Q: The target is a helix-turn-helix transcriptional regulator from Clostridioides, a family whose members typically bind DNA. This is the sequence: MKRGEKMNDIKRHKLYELRHKLGITQKNVAENAKISRSSYSLIESGRRNPSVTVAINISKALNVSLEDAFPDEIFFGKNVAI
The binder is an antibody Fv, numbered sequentially along each chain shown. This is the starting parent: VH: QVQLQQSGADLVRPGASVKLSCTASGFTSTRPLIHWVKQRPEQGLEWIGRIYTRNGETKYAPKFQDKATLTADTSSNTAYLQLSSLTSEDTAVYYCGRGRFFRSWGQGTTLTVSS VL: DIVMTQSQKLMSTSVGDRVSITCKASQIVDIYVAWYQQKPGQSPKPLIYLASLRRTGVPDRFTGSGSGTDFTLTINNVQSDDLADYFCLQFYQFPHTFGAGTKLELK

A model of the two together, with the target as the first chain:
Amino acid sequence: MKRGEKMNDIKRHKLYELRHKLGITQKNVAENAKISRSSYSLIESGRRNPSVTVAINISKALNVSLEDAFPDEIFFGKNVAI
Amino acid sequence: QVQLQQSGADLVRPGASVKLSCTASGFTSTRPLIHWVKQRPEQGLEWIGRIYTRNGETKYAPKFQDKATLTADTSSNTAYLQLSSLTSEDTAVYYCGRGRFFRSWGQGTTLTVSS
Amino acid sequence: DIVMTQSQKLMSTSVGDRVSITCKASQIVDIYVAWYQQKPGQSPKPLIYLASLRRTGVPDRFTGSGSGTDFTLTINNVQSDDLADYFCLQFYQFPHTFGAGTKLELK
């Protein structure tokens, strides 16, 4: 299955919930995760998949574990079996 | 939290087929993924394959390509493992696992193949 | 197939000790290794994923390390409750493969 064909319709609601629980903006998360605000916006809306490193940084910025921020995600590198 | 409930123990004769089930409950993400694993004392844990239950896409370990068939029913969040042409080598505990990292494991189903 | 070798089949230790369980992959698997605990009569319990990330609820005395081919699960301050089999899994390529396990027992 081509994962990307439905990405525009997928929201990462968990990231939205966590960010709002902390009372911070997408810009705040992006700065703490060392990515652009537009990149974070695309990730939160589900239009972009983060690398493992970016996902870890976002999780740290939201003060949660990777598995809590990105439950059941498959955004690993191109050479990894999925 | 996702919980996996597997079908009960089964005793079957050689040559028959069996269909084991694994039902997911609780909160699920957008991409449900179920793995199946065989466990025998002398051979340890063996990955059979995985299925993305939303679209039915499967991948099998080569050893199990002619033994196992994975299917799913998206309306009931249930994945199935069918084993064909059973022999004594199929006697094992079978686990289902949820998610890329086997985040959750079912309780296991014991299959005994006996003449 | 990638073979995951746990060279220690049985390890004896004492409460309070530090134990290191190793797992070696026959090919590079980067960080795509997980560790599981299994007690008699129970299904496996996840401990570590992506070589070093601890699952929620796992005590911090369990740590994972390594990348490439050599991986280690370390248990600090071993407790009697840690009697179990421990095994690694590579999820880098198909077929996914498990180590044969390391049984931890108390002296």
What does the binder face on the target?

A: A mixed surface. Target residues near the start of the chain, such as Met7, Ile10 and the basic Arg3 and Arg12, lie beside an acidic group, Glu67, Asp68, Asp72 and Glu73. Close by is a greasy stretch with Val52, Leu66, Ile74, Phe75, Phe76 and Val80, ending in the tail at Ala81 and Ile82. In the starting model, heavy Arg98 pairs with target Asp72, light Tyr49 and Arg55 hold Glu67, and light Tyr32, Tyr92 and Phe94 cover the tail. The structures are modelled, and every change in binding is a computer's forecast, not an observation.

Q: Before heavy Phe102→Leu + light Tyr49→Trp goes on an order sheet, does it hurt binding to the target?

A: Yes, predicted binding suffers. Heavy Phe102, in CDR-H3, has no steady target contact in the parent. Light Tyr49, a framework residue, hydrogen-bonds through its side chain to the backbone of target Glu67 and lies against it. The model settles on no reliable placement for either new residue. Losing tyrosine's hydroxyl may cost that bond, but the pair can't be separated. The parent stays.

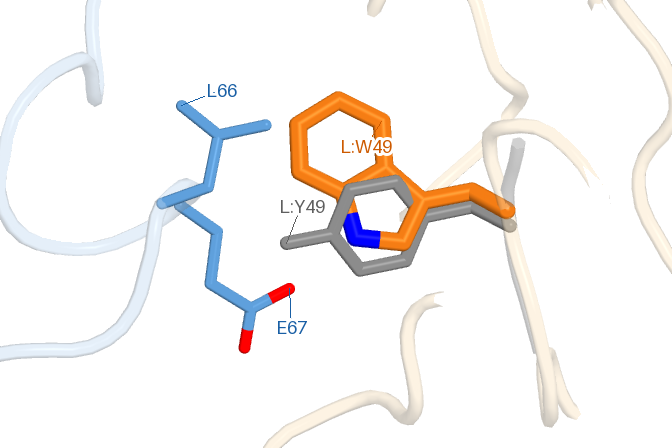
Light Tyr49→Trp near target Leu66 and Glu67, with the old side chain in gray, the new one in orange and the target's residues in blue. Each close-up shows one of several predicted models, with close polar atoms joined by dashes; the text goes by what most predictions agree on, which may be fewer bonds.

Q: Suppose light Tyr49→Trp + light Leu53→Tyr were present. Would this binder become a poorer binder of the target?

A: Yes, a poorer one by prediction. Tyr49 again starts on Glu67, while Leu53, in CDR-L2, rests on target Leu66. Neither replacement gets a trustworthy modelled position. Tyrosine at 53 puts a polar group where a purely greasy side chain meets a leucine, which may be part of the trouble. The parent is unchanged.

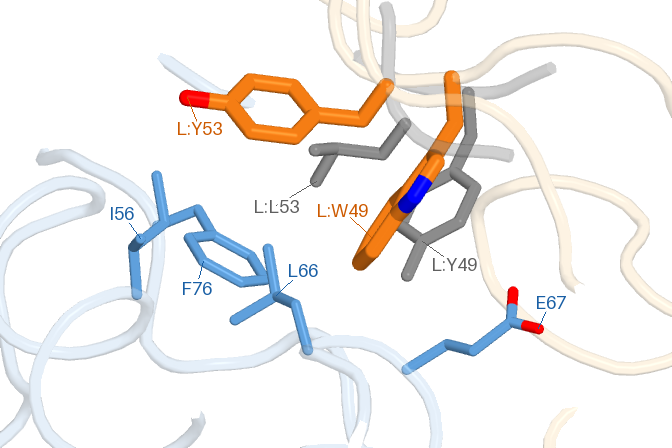
Light Tyr49→Trp and light Leu53→Tyr, drawn with target Ile56, Leu66, Glu67 and Phe76.

Q: Is the light Tyr32→Gly + light Tyr49→Leu variant predicted to be a weaker binder of the target than the parent?

A: Yes, the prediction is for weaker binding. Light Tyr32, in CDR-L1, lies against target Phe76 and Val80, and Tyr49 holds Glu67. Glycine has no side chain to cover the greasy pair, and leucine can't hydrogen-bond through its side chain. Those losses plausibly explain the result, though the new contacts aren't modelled with confidence. The parent carries on.

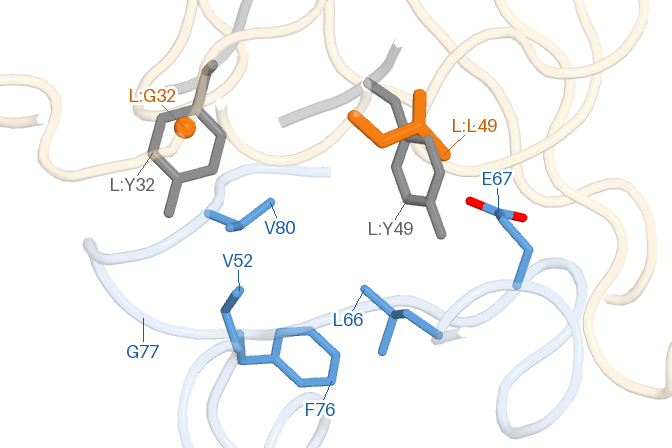
Light Tyr32→Gly and light Tyr49→Leu, near target Val52, Leu66, Glu67, Phe76, Gly77 and Val80.

Q: A basic question: what does heavy Arg103→Gln + light Tyr49→Glu do to affinity for the target?

A: It reduces it, according to the prediction. Heavy Arg103, in CDR-H3, and light Tyr49 both lie against target Glu67 and hydrogen-bond to its backbone through their side chains. Glutamine gives up a positive charge beside acidic residues, and glutamate adds a negative one, so repulsion is a likely reason. The model can't place either new side chain reliably, and the parent remains.

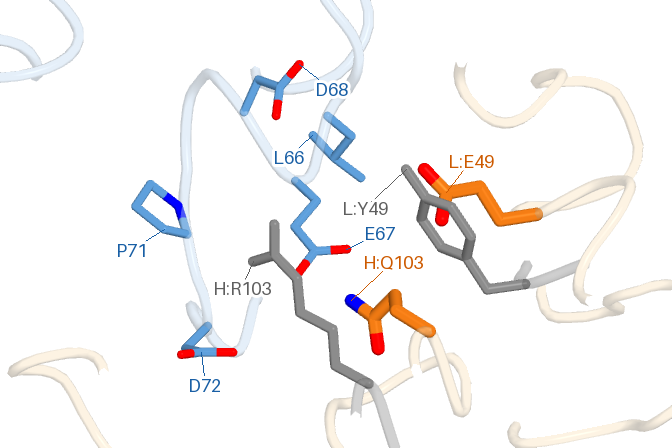
Heavy Arg103→Gln and light Tyr49→Glu beside target Leu66, Glu67, Asp68, Pro71 and Asp72.

Q: Is heavy Arg50→Leu + light Tyr32→Phe a gain-of-affinity change?

A: No, predicted affinity is about unchanged. Heavy Arg50, in CDR-H2, hydrogen-bonds through its side chain to the backbone of target Ile82; leucine only grazes that residue. Light Phe32 still covers Phe76 and now reaches Gly77 instead of Val80. The whole pose shifts: light Leu50 gains Val52, while heavy Arg100 loses its bond to the Ala81 backbone and light Arg55 and Tyr92 lose packing. Gains and losses may roughly cancel. The parent is kept.

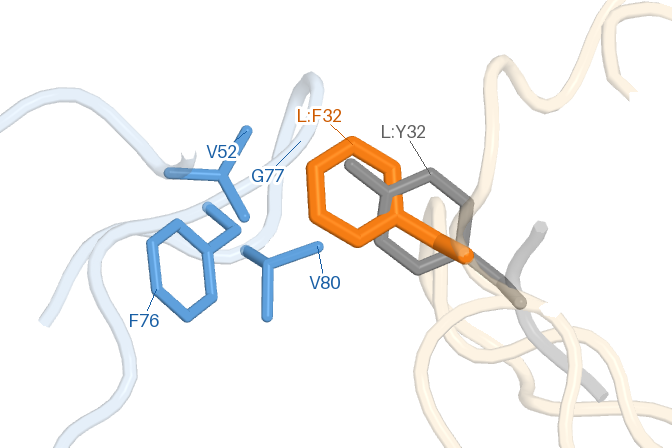
Light Tyr32→Phe near target Val52, Phe76, Gly77 and Val80.

Q: Verdict on heavy Ser29→Lys + light Tyr49→Arg?

A: Detrimental, and by a large predicted margin. Heavy Ser29, in CDR-H1, hydrogen-bonds to target Asp72, and light Tyr49 holds Glu67. Both replacements bring positive charge towards acidic residues, which sounds favorable, yet neither gets a dependable modelled position. The contacts don't explain so large a drop; they show only that opposite charge isn't enough by itself. The parent stays.

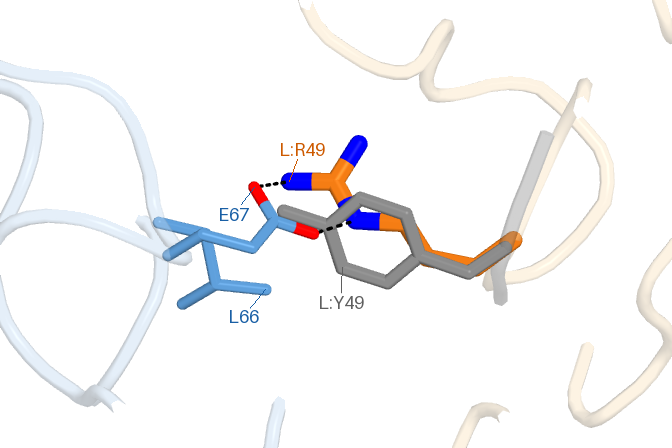
Light Tyr49→Arg beside target Leu66 and Glu67.

Q: Before heavy Asn55→Tyr + light Tyr49→Ile is ordered, does it hurt binding to the target?

A: No, it's essentially neutral by prediction. Heavy Asn55, in CDR-H2, has no steady contact in the parent, whereas Tyr55 lies on target Met1 and hydrogen-bonds to Glu5. Heavy Arg31 also gains contacts with Met7 and a salt bridge to Glu73. Light Ile49 still touches Glu67 but can't keep the side-chain hydrogen bond. The new contacts on the heavy chain may offset that loss. The parent holds.

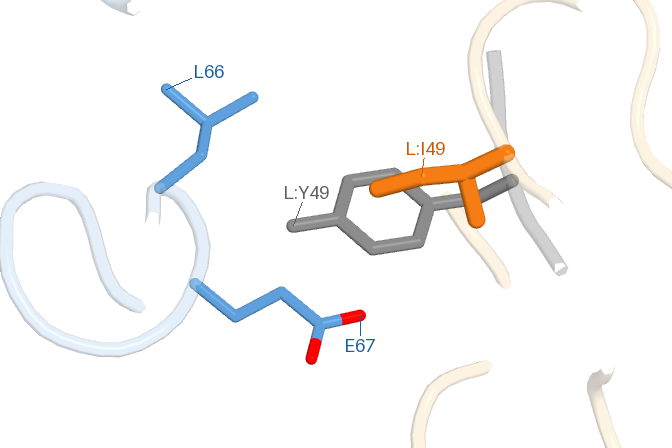
Light Tyr49→Ile near target Leu66 and Glu67.

Q: Suppose heavy Phe101→Tyr + light Phe91→Asp were present. Would the binder become a poorer one?

A: No, about as good as before in the prediction. Heavy Phe101, in CDR-H3, lies on target Phe76, and Tyr101 loses that contact. Light Phe91, in CDR-L3, only brushes Val80 and Ala81, and Asp91 still grazes Val80. Elsewhere, heavy Leu33 reaches Ile74 and Arg103 forms a salt bridge with Glu67, while heavy Arg100 loses its bond at Ala81 and light Tyr92 leaves Val80. The added charge pairing may balance the lost greasy contact. The parent is unchanged.

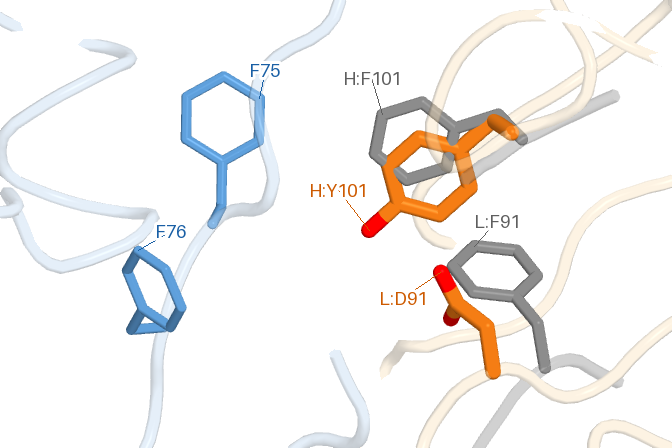
Light Phe91→Asp and heavy Phe101→Tyr, with target Phe75 and Phe76.

Q: Is the light Tyr32→Glu + light Phe94→Asn variant predicted to be a weaker binder than the parent?

A: No, comparable binding is predicted. Light Tyr32 gives up Phe76 and Val80 when it becomes glutamate, and Asn94, in CDR-L3, keeps only a slight touch on Ala81 where phenylalanine covers Ala81 and Ile82. The pose shifts, bringing light Leu50 onto Val52 but costing hydrogen bonds from heavy Arg100, light Tyr49 and light Tyr92. On these contacts one would expect a loss, so they don't explain the level result. The parent continues.

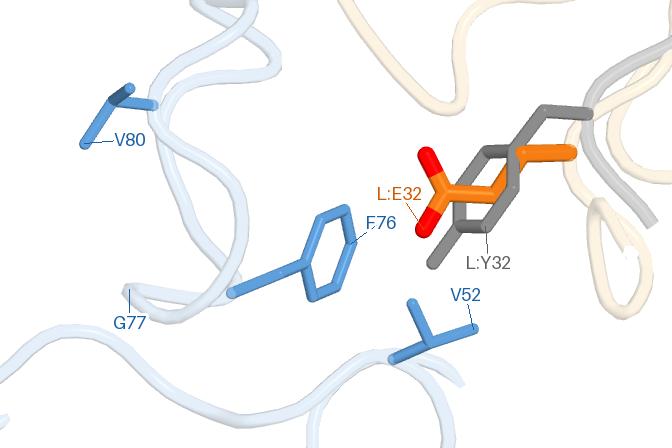
Light Tyr32→Glu near target Val52, Phe76, Gly77 and Val80.

Q: And what does light Tyr32→Trp + light Tyr49→Ser do to affinity for the target?

A: It lowers it, on the model's forecast. Tyr32 begins on Phe76 and Val80, Tyr49 on Glu67. Tryptophan keeps an aromatic ring but is larger, and serine is too small to fill tyrosine's place. Size could therefore count against both, but the model gives no firm placement for either and can't say which matters more. The parent stays.

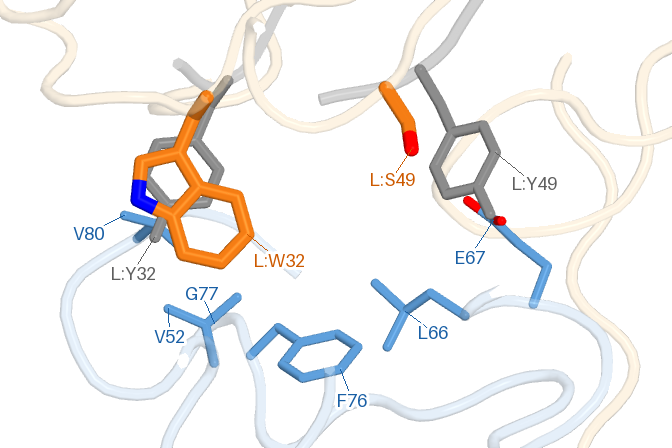
Light Tyr32→Trp and light Tyr49→Ser around target Val52, Leu66, Glu67, Phe76, Gly77 and Val80.

Q: Is heavy Asn55→Tyr + light Phe91→His a gain-of-affinity change?

A: No, affinity is predicted to stay about the same. Heavy Tyr55 makes only faint contact with target Lys6 and Met7, less than it finds with Glu5 in the earlier round. Light His91 brushes Val80 and Ala81 just as Phe91 does. With so little contact altered, a flat result is unsurprising. The parent remains.

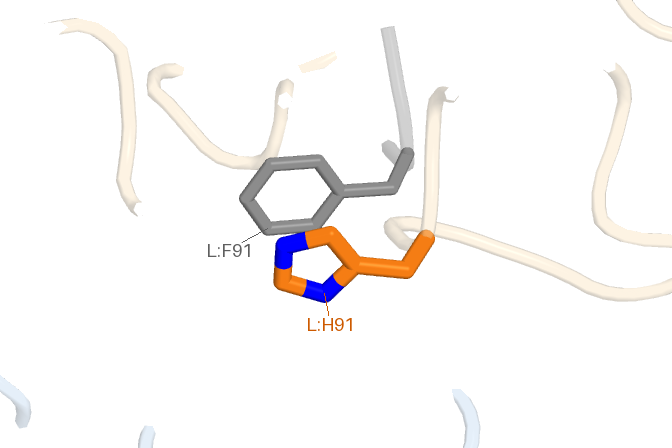
Light Phe91→His, with no target residue close enough to be drawn.

Q: Verdict on light Tyr32→Phe + light Phe94→Asn?

A: Neutral, as predicted. Phe32 moves from Phe76 and Val80 to Val52, another greasy residue, and Asn94 keeps Ala81 but drops Ile82. Heavy Leu33 and Arg100 both move onto Ile82, which may make up for the lost cover there. The parent is kept.

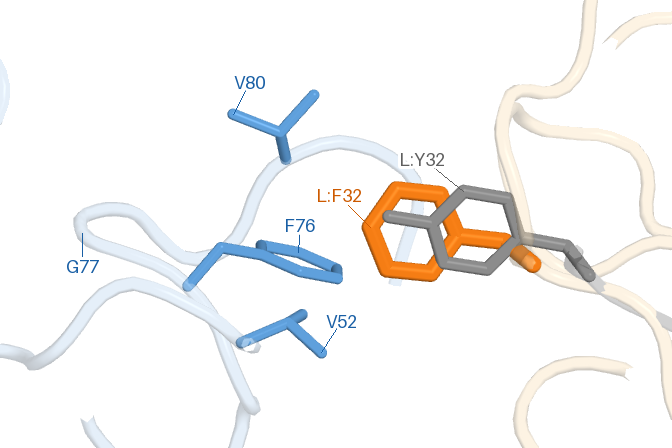
Light Tyr32→Phe, drawn with target Val52, Phe76, Gly77 and Val80.

Q: Before heavy Tyr52→Ile + light Tyr32→Phe is ordered, is binding hurt?

A: No, the predicted effect is close to nil. Heavy Tyr52, in CDR-H2, hydrogen-bonds through its side chain to the Ile82 backbone, and isoleucine can't, leaving no steady contact. Light Phe32 sits on Val52 and Val80, so the greasy contact survives without tyrosine's hydroxyl. That bond from Tyr52 is perhaps worth little in this pose. The parent holds.

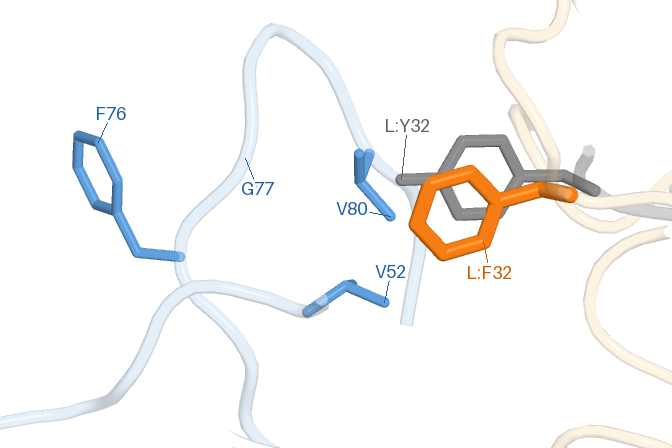
Light Tyr32→Phe in place, near target Val52, Phe76, Gly77 and Val80.

Q: Suppose heavy Arg98→Ser + light Leu50→Ser were present. Would the binder be a poorer one?

A: Yes, poorer by prediction. Heavy Arg98, in CDR-H3, forms a salt bridge with target Asp72, which uncharged serine can't replace. Light Leu50, in CDR-L2, lightly touches Val52, Leu66 and Phe76, and serine is smaller and polar. Either loss could contribute, but neither new residue is placed with confidence. The parent stays.

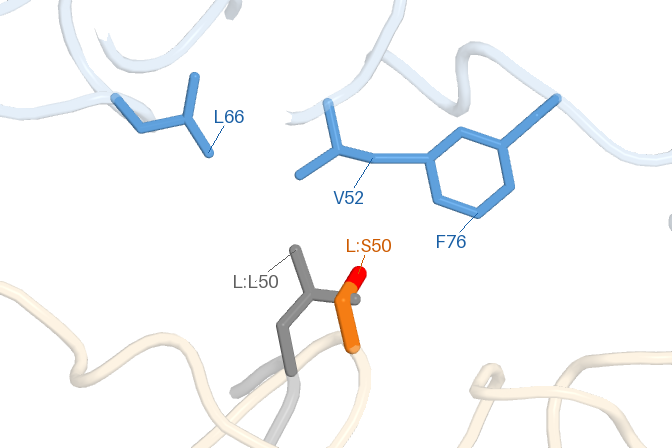
Light Leu50→Ser near target Val52, Leu66 and Phe76.

Q: Is the light Phe91→Leu + light Gln93→Ser variant predicted to be a weaker binder than the parent?

A: No; much better binding is predicted, and this pair becomes the new parent. Both residues are in CDR-L3 and touch the target only lightly before and after, 91 at Val80 and Ala81, 93 at Ala81. What changes is the pose. Heavy Arg31 gains a hydrogen bond to Asn49 and packing on Ile74, despite lying near the like-charged Arg12. Heavy Arg98 loses its salt bridge to Asp72, and light Tyr49 lets go of Glu67. The smaller side chains may let the binder settle differently, but the contacts don't fully account for so large a gain.

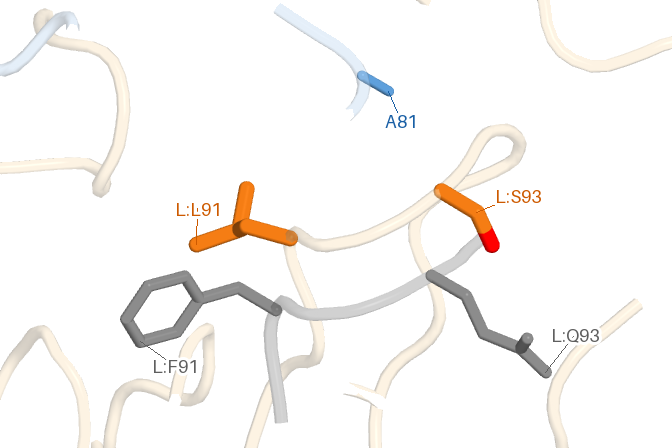
Light Phe91→Leu and light Gln93→Ser, with target Ala81.

Q: On that new parent, what does light Leu50→Trp + light Phe94→Trp do to affinity?

A: It cuts it sharply, by prediction. Trp50 keeps Leu50's contacts with target Val52 and Phe75, and Trp94 keeps Phe94's with Ala81 and Ile82. Light Tyr49 even regains its bond to the Glu67 backbone. But heavy Arg31 loses Asn49, and heavy Arg100 and Phe101 lose Glu73. The extra bulk may push the heavy chain away, though the pair hides which tryptophan is responsible. The parent with Leu91 and Ser93 stays.

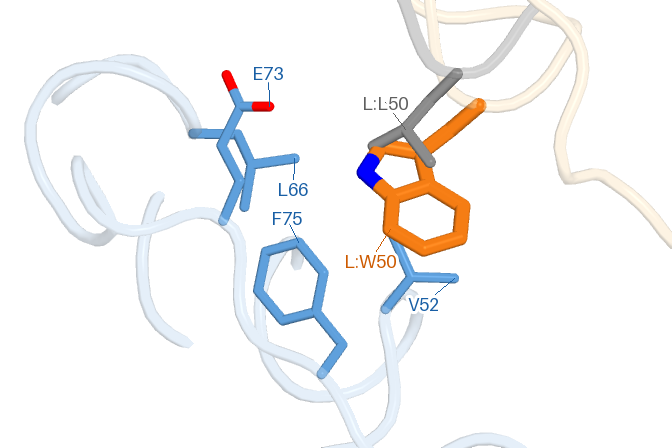
Light Leu50→Trp near target Val52, Leu66, Glu73 and Phe75.

Q: Is light Tyr49→Trp + light Thr56→Arg a gain-of-affinity change?

A: Yes, predicted affinity improves, and the pair is carried forward. In this parent Tyr49 touches only Leu66, so it has no bond to Glu67 left to lose; Trp49 covers Leu66, Glu67, Glu73 and Phe75. Thr56, in CDR-L2, hydrogen-bonds to Glu67, while Arg56 bonds to Ser65 and forms salt bridges with Glu67 and Asp68. Heavy Ser29 and Arg31 also gain Asp72, though heavy Arg103 loses its salt bridge with Glu67. Broader aromatic cover and a positive charge among acids both plausibly help, but they come together.

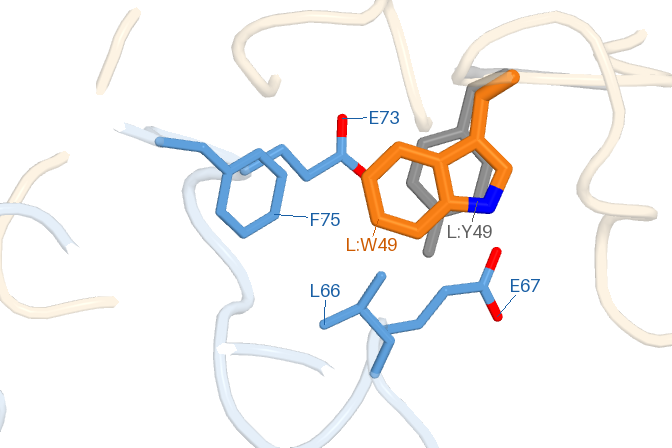
Light Tyr49→Trp beside target Leu66, Glu67, Glu73 and Phe75.

Q: So which design is the overall best?

A: The last one, predicted to bind far better than the start. Its heavy chain is untouched, and its light chain carries Trp49, Arg56, Leu91 and Ser93: VH: QVQLQQSGADLVRPGASVKLSCTASGFTSTRPLIHWVKQRPEQGLEWIGRIYTRNGETKYAPKFQDKATLTADTSSNTAYLQLSSLTSEDTAVYYCGRGRFFRSWGQGTTLTVSS VL: DIVMTQSQKLMSTSVGDRVSITCKASQIVDIYVAWYQQKPGQSPKPLIWLASLRRRGVPDRFTGSGSGTDFTLTINNVQSDDLADYFCLQLYSFPHTFGAGTKLELK

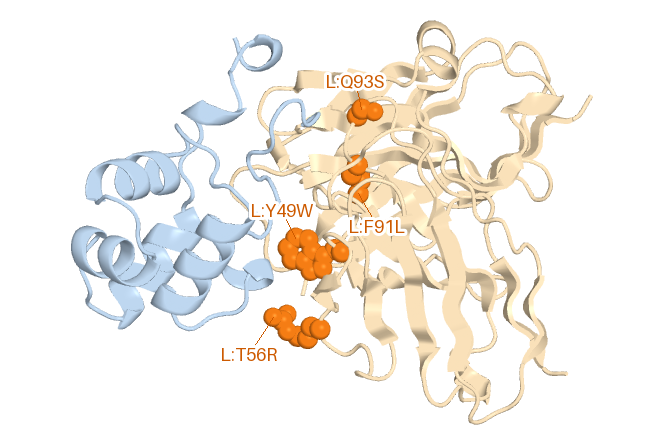
The whole final complex, with the target in pale blue, the binder in pale orange and the side chains that differ from the start as orange spheres.

Q: What does this target want from a binder?

A: The predictions favor positive side chains facing the acidic group. Light Arg55 and Arg56 and heavy Arg103 serve Glu67, Asp68 and Glu73, while heavy Arg31 spans Met7, Ile10, Asn49 and Asp72. Rounds that remove heavy Arg98 or Arg103 are predicted to weaken binding, always with a second replacement present. Charge needs the right place, since Lys29 with Arg49 fares very badly.

Light position 49 depends on its surroundings. In the starting pose, every replacement of tyrosine comes out worse except isoleucine paired with heavy Tyr55, which is level. Tryptophan is favored only after the CDR-L3 change, alongside Arg56.

The greasy stretch wants moderate, nonpolar cover. Leucine at light 50 is the safer choice, as serine and tryptophan there both appear in losing pairs. Light 32 accepts phenylalanine, and even glutamate in one level pair, while glycine and tryptophan occur only in losing pairs that also change 49. Light 94 tolerates asparagine, but tryptophan there is part of a steep predicted loss. Small side chains at light 91 and 93 are favored as a pair. More contact alone is a poor guide: heavy Tyr55 gains some without any predicted benefit.